Researcher: The target is 2-C-methyl-D-erythritol 4-phosphate cytidylyltransferase (IspD) from Wigglesworthia glossinidia brevipalpis: MINHPEIIVIFPAAGIGKRMGYKYPKQYIKIKNKTILEHSISLFIDKIYVKKILIAINKKDYWFNKLSILKNKKINIVIGGKSRTESVISALKFVSKVDWVLVHDAVRPCLHKNDLNKLLKVINISPFGAILAAPIYDTVKKSYGNFISHTIKRNKLWRALTPQLFNLKILINCLKIITSKGEIITDESSALEKCGYKLNLVHGRSDNIKITYPEDLNFANFFINNIKE

The starting antibody Fv, numbered sequentially along each chain, is: VH: QVQLVQSGAEVKKPGSSVKVSCKASGGTFSDYAIHWVRQAPGQGLEWIGYIIPIFGIAEYNQKFKDKATITADESTNTAYMELSSLRSEDTAVYYCAREGYESEGYLFDYWGQGTLVTVSS VL: DIQMTQSPSTLSASVGDRVTITCSASSSISDMHWYQQKPGKAPKLLIYAASSLESGVPARFSGSGSGTEFTLTISSLQPDDFATYYCQQYNSYPYTFGQGTKVEVK

Predicted starting complex, target first:
Amino acid sequence: MINHPEIIVIFPAAGIGKRMGYKYPKQYIKIKNKTILEHSISLFIDKIYVKKILIAINKKDYWFNKLSILKNKKINIVIGGKSRTESVISALKFVSKVDWVLVHDAVRPCLHKNDLNKLLKVINISPFGAILAAPIYDTVKKSYGNFISHTIKRNKLWRALTPQLFNLKILINCLKIITSKGEIITDESSALEKCGYKLNLVHGRSDNIKITYPEDLNFANFFINNIKE
Amino acid sequence: QVQLVQSGAEVKKPGSSVKVSCKASGGTFSDYAIHWVRQAPGQGLEWIGYIIPIFGIAEYNQKFKDKATITADESTNTAYMELSSLRSEDTAVYYCAREGYESEGYLFDYWGQGTLVTVSS
Amino acid sequence: DIQMTQSPSTLSASVGDRVTITCSASSSISDMHWYQQKPGKAPKLLIYAASSLESGVPARFSGSGSGTEFTLTISSLQPDDFATYYCQQYNSYPYTFGQGTKVEVK
Repeated sequence: MINHPEIIVIFPAAGIGKRMGYKYPKQYIKIKNKTILEHSISLFIDKIYVKKILIAINKKDYWFNKLSILKNKKINIVIGGKSRTESVISALKFVSKVDWVLVHDAVRPCLHKNDLNKLLKVINISPFGAILAAPIYDTVKKSYGNFISHTIKRNKLWRALTPQLFNLKILINCLKIITSKGEIITDESSALEKCGYKLNLVHGRSDNIKITYPEDLNFANFFINNIKE
Repeated sequence: QVQLVQSGAEVKKPGSSVKVSCKASGGTFSDYAIHWVRQAPGQGLEWIGYIIPIFGIAEYNQKFKDKATITADESTNTAYMELSSLRSEDTAVYYCAREGYESEGYLFDYWGQGTLVTVSS
Repeated sequence: DIQMTQSPSTLSASVGDRVTITCSASSSISDMHWYQQKPGKAPKLLIYAASSLESGVPARFSGSGSGTEFTLTISSLQPDDFATYYCQQYNSYPYTFGQGTKVEVK
């Protein structure tokens, strides 16, 4: 019997990249001869405590099977759904024999090892889980149509990052509850919040960016050069 | 390039204990498994156990569970193995090794130079 | 525990010879490796996953086999190849090694 944690990592990757305007999904854009998806996975591949990596892809994904990462025995494909939540639920059906899961964005290729390690140490102090997050530096405005409604006080506001770490059973139960109510969430931590669980906030680096717009590719190219093993 | 450097040879009396160190340089330490393997004079290799430093949890070959204690210090990138209640049959070279992963499985990709522990009265 | 049994224990050979070392597992395994060890040195990985050559290892080394029977072959023995060779299962705890095969000068 192994006493240390074993973890399954889920990558929801079924999105089509509408905001990038590309003819193929943005996670397959290459930076330094590897796809954004491959960069986002790479930190997890060689960790003994990572038992399996589940990638939820679009049912019409014609690009994944061309990646050399498929040769890695840890990599497993799941057909995702119409939403991030449905894709994570689909992947969770194949998760067993672990107490903990990580959910990580397929388009965050700039994660540093030290941030991942800080997040994982929460297993020692929390029964529920944690997320990486970074402070908001810019003034935040709420809109009303095309007008400014008001400034939101940014004190104690954070950008939610990934990976997000969850107790497996709690995550499954919370996602079932949220979907049965028809509620829409943007990240998995929201499901636990709405179910009344208190998640730890782990201060992560601001350069753990999510590639959303074309200009983010230049930032990612720069930040990938600065990732330490 | 990762390098594992172990502490020097030790001569010990029966009944005493010894603590062997394994310091990693040139790479990261905390999220890899660090294993210990021994080799008695003229004998083959025996796996003792490992630790994953970020969790601070060691796993042991049952044969060594009451003999060895494996620990790690992330701040110094150093793993330790303490052997207790030493007997003459504990005389061996003790290696540390880092566990790596290739696409088809785990393997020991980096080894320390070994530490000779001699137990004699 | 999975026992790994090597054959032969000692092998006398000359430079240029084809050398074959076998390793038997007490139950079926899918994850096993071959190491070379010279006196006073740590073991060095040669072959991983039964047949995959580690970076920097000469092409004269090859591995084959599956299930319970595995073979390390040196196609044309060189002076640098006189050493002791170990198989290792990495399939389940405790990880176990064969008893070793010493390849020595004839």

Modeller: All structures and binding effects here are computed, not measured, and may be mistaken.

Researcher: The first variant combines VH Ile54 to Leu and Glu99 to Gln. Ile54 rests against target Tyr49, Asn117, Leu120 and Lys121, and Glu99 against target Ile48. Does the pair improve recognition?

Modeller: Yes, predicted recognition improves, and this becomes the incumbent. Both positions keep their partners, while VH Tyr101 gains a hydrogen bond to target Asn72, and VL Asp31 a salt bridge to target Lys73. Leucine may fit better, or neutral glutamine may suit its hydrophobic neighbour; neither is tested alone.

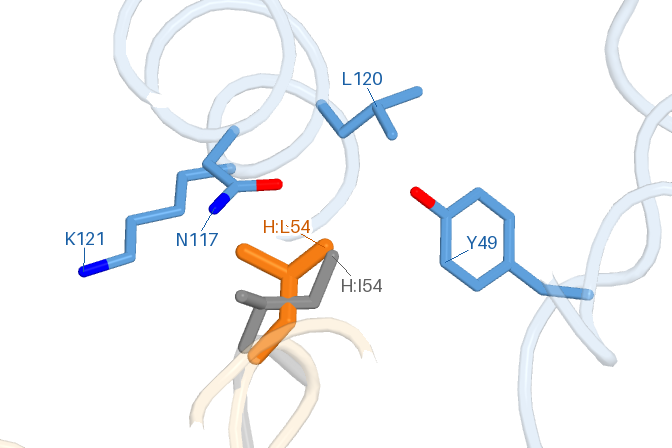
VH Ile54 to Leu beside target Tyr49, Asn117, Leu120 and Lys121, with the old side chain gray, the new orange and target residues blue. Each close-up shows one of several predicted models, with close polar atoms joined by dashes; only those that persist from model to model count as bonds in the text.

Researcher: Assume VH Ile34 to Met is introduced, at a position without stable target contact. Is binding predicted to drop?

Modeller: No, it's predicted to stay level, so the incumbent stands. Methionine makes no lasting contact either, which may be why.

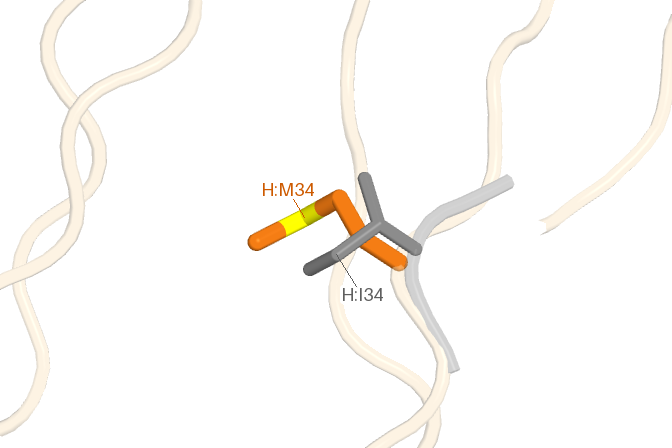
VH Ile34 to Met, with no target residue near enough to draw.

Researcher: VH Glu104 hydrogen-bonds through its backbone to target Lys73, VL Ser30 grazes that lysine, and VL Tyr90 has no lasting contact. Is the interaction reinforced by VH Glu104 to Ser with VL Ser30 to Asp and Tyr90 to His?

Modeller: No, it's likely undermined slightly, and the incumbent stays. Ser104 bonds to the lysine's backbone, and His90 makes no stable contact. VL Asp30 forms a salt bridge to the lysine as VL Asp31 loses its own, so the added charge may merely swap partners.

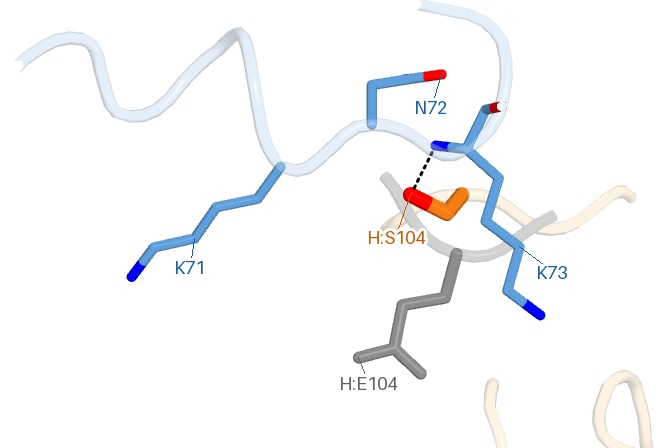
VH Glu104 to Ser, with target Lys71, Asn72 and Lys73.

Researcher: VH Phe55 lies against target Pro5, Tyr49 and Leu120. What would you anticipate from Phe55 to Ala?

Modeller: A large decline in predicted binding, so phenylalanine stays. The variant cannot be placed reliably on the target. Presumably a methyl group is too small to cover that hydrophobic patch.

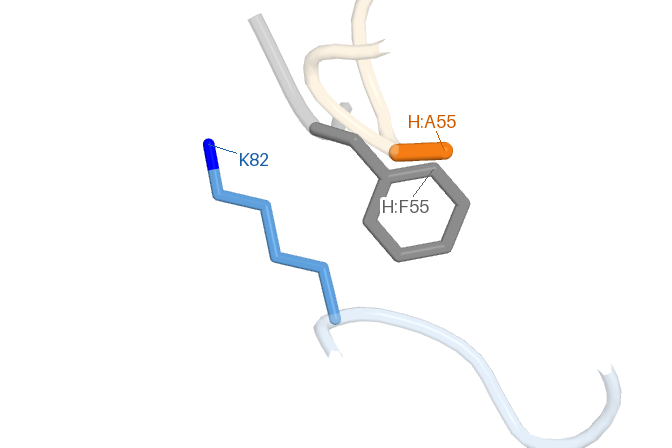
VH Phe55 to Ala, with the old binder overlaid on the new pose and target Lys82 drawn.

Researcher: Does VH Glu104 to Ser alone, at that backbone bond to target Lys73, reduce affinity?

Modeller: No, predicted affinity seems to increase slightly, making this the incumbent. The backbone bond persists, as it needs no particular side chain. The contacts don't explain the gain.

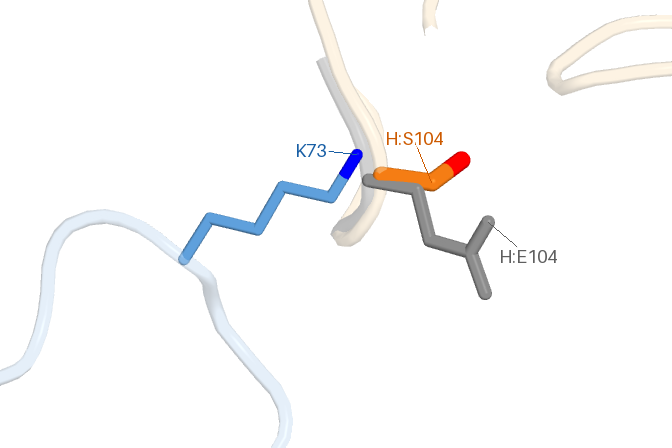
VH Glu104 to Ser beside target Lys73.

Researcher: VH Asp31 forms a salt bridge with target Lys47 and touches target Lys113, while VH Leu54 meets target Tyr49, Asn117, Leu120 and Lys121. How would Asp31 to Asn with Leu54 to His change engagement?

Modeller: It greatly weakens modelled engagement, leaving no dependable pose, and the incumbent holds. Losing the charge pair, putting a polar ring on a largely nonpolar surface, or both could be responsible.

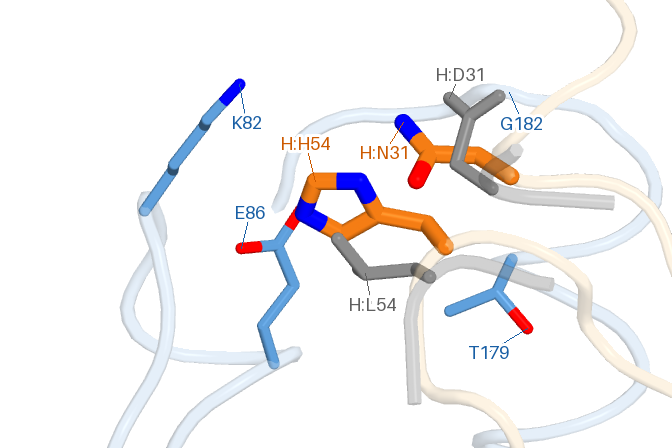
VH Asp31 to Asn and Leu54 to His, with the old binder overlaid on the new pose near target Lys82, Glu86, Thr179 and Gly182.

Researcher: VH Gly100 has no stable contact, and VL Tyr90 now brushes target Ile48. Do Gly100 to Ser and Tyr90 to His improve recognition?

Modeller: No, predicted recognition worsens, so the pair is set aside. Ser100 grazes target Asp46, and His90 has no lasting partner. VH Tyr101 loses its contact with target Ile45 and its hydrogen bond to target Asn72, and VH Phe55 leaves target Leu120. CDR-H3 may shift, though neither replacement can be singled out.

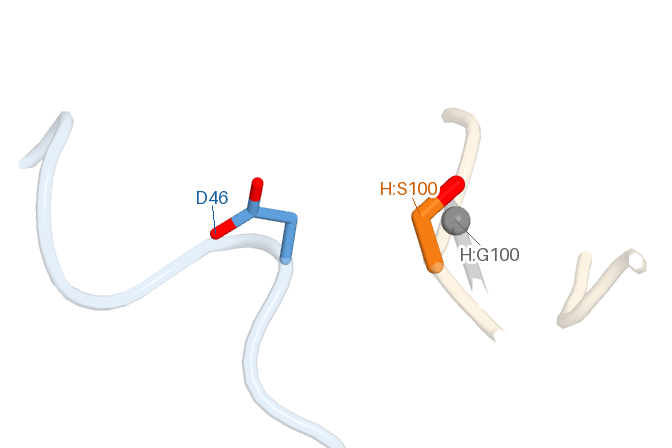
VH Gly100 to Ser beside target Asp46.

Researcher: Assume VL Ser30 to Asp comes alone, where serine just reaches target Lys73. Is binding predicted to drop?

Modeller: Yes, it's predicted to drop sharply, and serine stays. Aspartate gains a salt bridge and a backbone hydrogen bond with that lysine, but VH Phe55 loses target Leu120 and VH Tyr101 loses target Lys74. The local gain may cost packing elsewhere, although the contacts don't explain why the earlier variant that also had VL His90 suffers less.

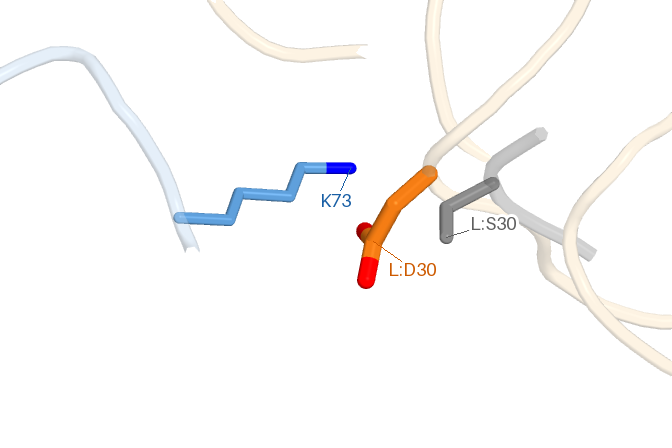
VL Ser30 to Asp beside target Lys73.

Researcher: VH Glu59 touches target Ile2 and hydrogen-bonds to target Asn3 and His4. VH Ser103 skims target Asn72 and Lys73, and VH Gly105 has no regular partner. Do Glu59 to Gln, Ser103 to Gly and Gly105 to Glu reinforce the interaction?

Modeller: No, it's likely left as is, and so is the incumbent. Gln59 bonds to the backbone of target Met1 and Asn3 but loses target His4. Gly103 has no stable contact, and Glu105 forms a salt bridge with target Lys73. Gains and losses may cancel.

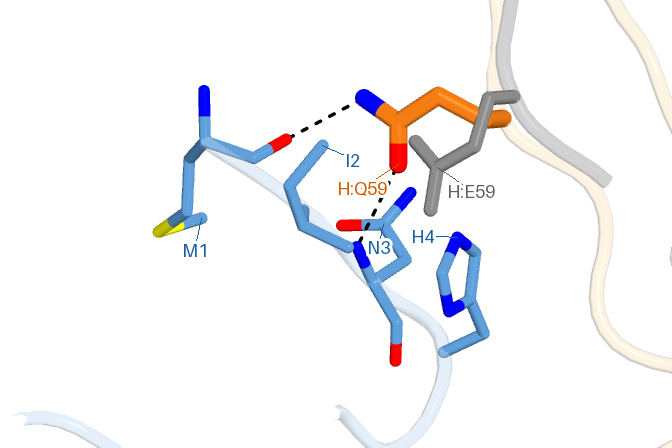
VH Glu59 to Gln, with target Met1, Ile2, Asn3 and His4.

Researcher: Take VH Gly100 to Ser, Glu102 to Arg, Ser103 to Gly and Gly105 to Glu. Of the old residues, only Ser103 reaches the target, lightly, at Asn72 and Lys73. What would you anticipate?

Modeller: An improvement in predicted binding, and all four join the incumbent. Only Glu105 makes a lasting contact, a salt bridge to target Lys73, and a few contacts elsewhere disappear. That bridge also appears in the previous variant without net benefit, so loop shape or charge balance probably matters too.

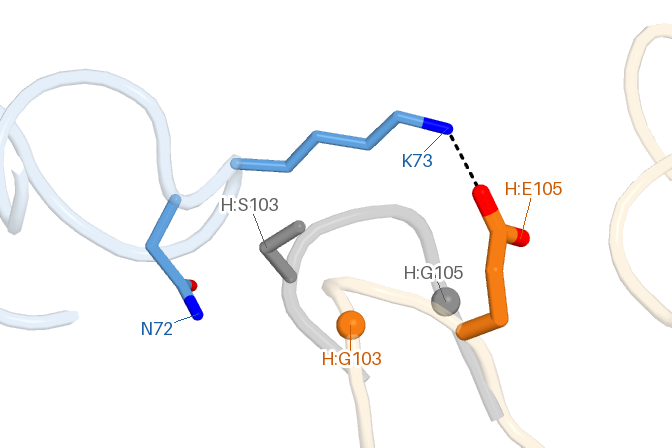
VH Ser103 to Gly and Gly105 to Glu, with target Asn72 and Lys73.

Researcher: VL Asp31 pairs with target Lys73, whereas VH Ile34 and VL Tyr90 lack stable contacts. Does VH Ile34 to Met with VL Asp31 to Asn and Tyr90 to His reduce affinity?

Modeller: No, computed affinity seems steady, and the incumbent remains. None of the new residues holds the target. The lost salt bridge may be dispensable with VH Glu105 available to that lysine.

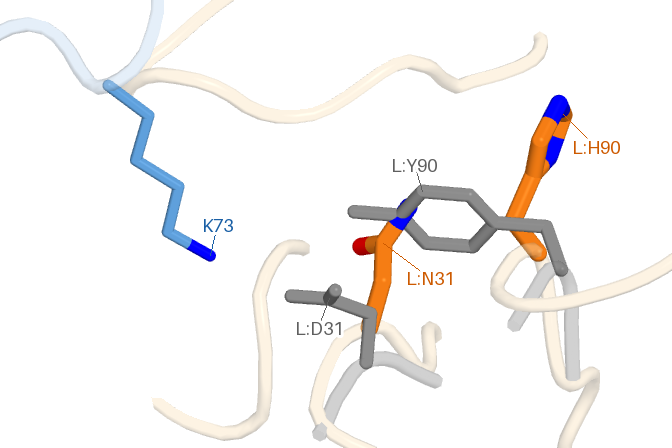
VL Asp31 to Asn and Tyr90 to His, with target Lys73.

Researcher: How would just VH Ile34 to Met and VL Tyr90 to His, both at positions without lasting contacts, change engagement?

Modeller: They leave predicted engagement unchanged and aren't kept. Neither gains a partner. The VL Asp31 bridge to target Lys73 disappears here too, again suggesting it contributes little.

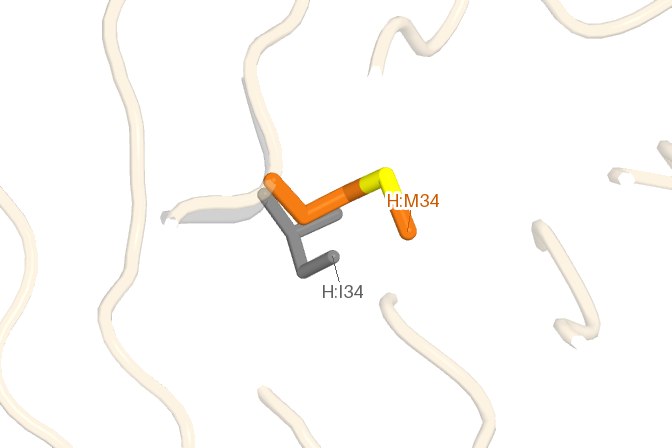
VH Ile34 to Met, with no target residue within drawing range.

Researcher: VH Asp31 still pairs with target Lys47 and touches target Lys113. Does Asp31 to Val improve recognition?

Modeller: No, predicted recognition worsens greatly, with no trustworthy placement, so aspartate stays. Valine cannot complement those lysines. This and the earlier variant with asparagine here suggest that the negative charge matters.

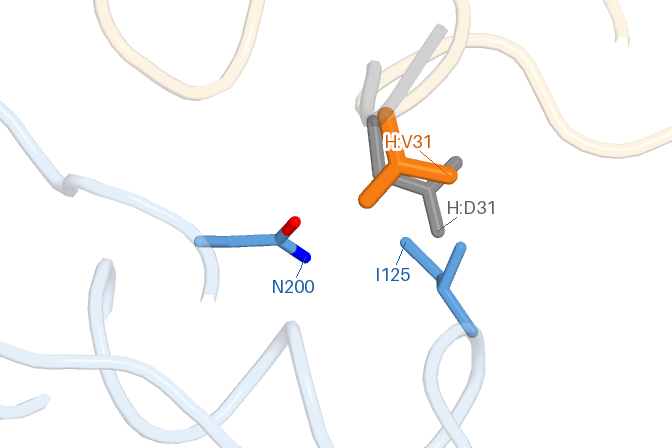
VH Asp31 to Val, with the old binder overlaid on the new pose near target Ile125 and Asn200.

Researcher: VH Tyr50 hydrogen-bonds to target His4, and VH Ile57 rests on target Asn3 and His4. Assume Tyr50 to His and Ile57 to Met are introduced. Is binding predicted to drop?

Modeller: Yes, it's predicted to drop, and neither is kept. His50 touches target His4 without the hydrogen bond, Met57 additionally reaches target Pro5, and VH Glu59 loses a hydrogen bond to target Asn3. The extra packing may not repay the lost bonds.

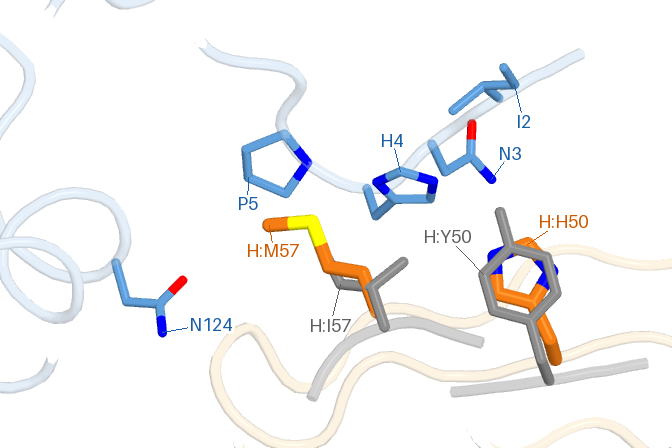
VH Tyr50 to His and Ile57 to Met, with target Ile2, Asn3, His4, Pro5 and Asn124.

Researcher: Which design is best overall?

Modeller: The incumbent, predicted to bind far better than the start. It carries VH Leu54, Gln99, Ser100, Arg102, Gly103, Ser104 and Glu105, with VL unchanged: VH: QVQLVQSGAEVKKPGSSVKVSCKASGGTFSDYAIHWVRQAPGQGLEWIGYIIPLFGIAEYNQKFKDKATITADESTNTAYMELSSLRSEDTAVYYCARQSYRGSEYLFDYWGQGTLVTVSS VL: DIQMTQSPSTLSASVGDRVTITCSASSSISDMHWYQQKPGKAPKLLIYAASSLESGVPARFSGSGSGTEFTLTISSLQPDDFATYYCQQYNSYPYTFGQGTKVEVK

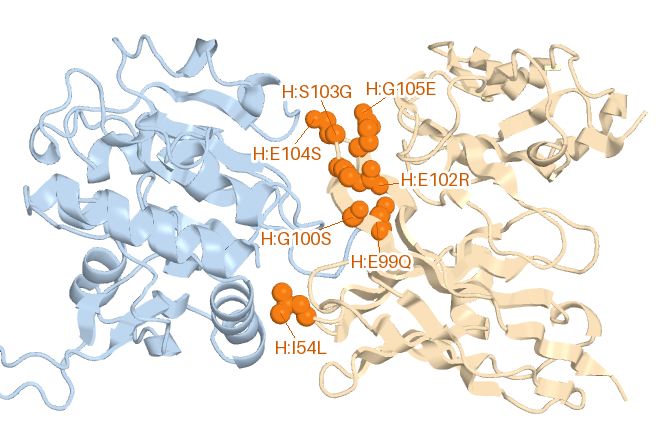
The final complex, with the target pale blue, the binder pale orange and side chains that differ from the start as orange spheres.

Researcher: What does this target want from a binder?

Modeller: The predictions favor an acid at VH 31 facing target Lys47, a large hydrophobic side chain at VH 55 over target Pro5 and Tyr49, and, slightly, serine at VH 104. Less certainly, since the replacements come in groups, they favor leucine at VH 54, glutamine at VH 99 beside target Ile48, VH Tyr50 bonding to target His4, and a remodelled CDR-H3 offering VH Glu105 to target Lys73. They argue against shrinking VH Phe55, neutralizing VH Asp31 or adding aspartate at VL 30, despite the salt bridge it makes.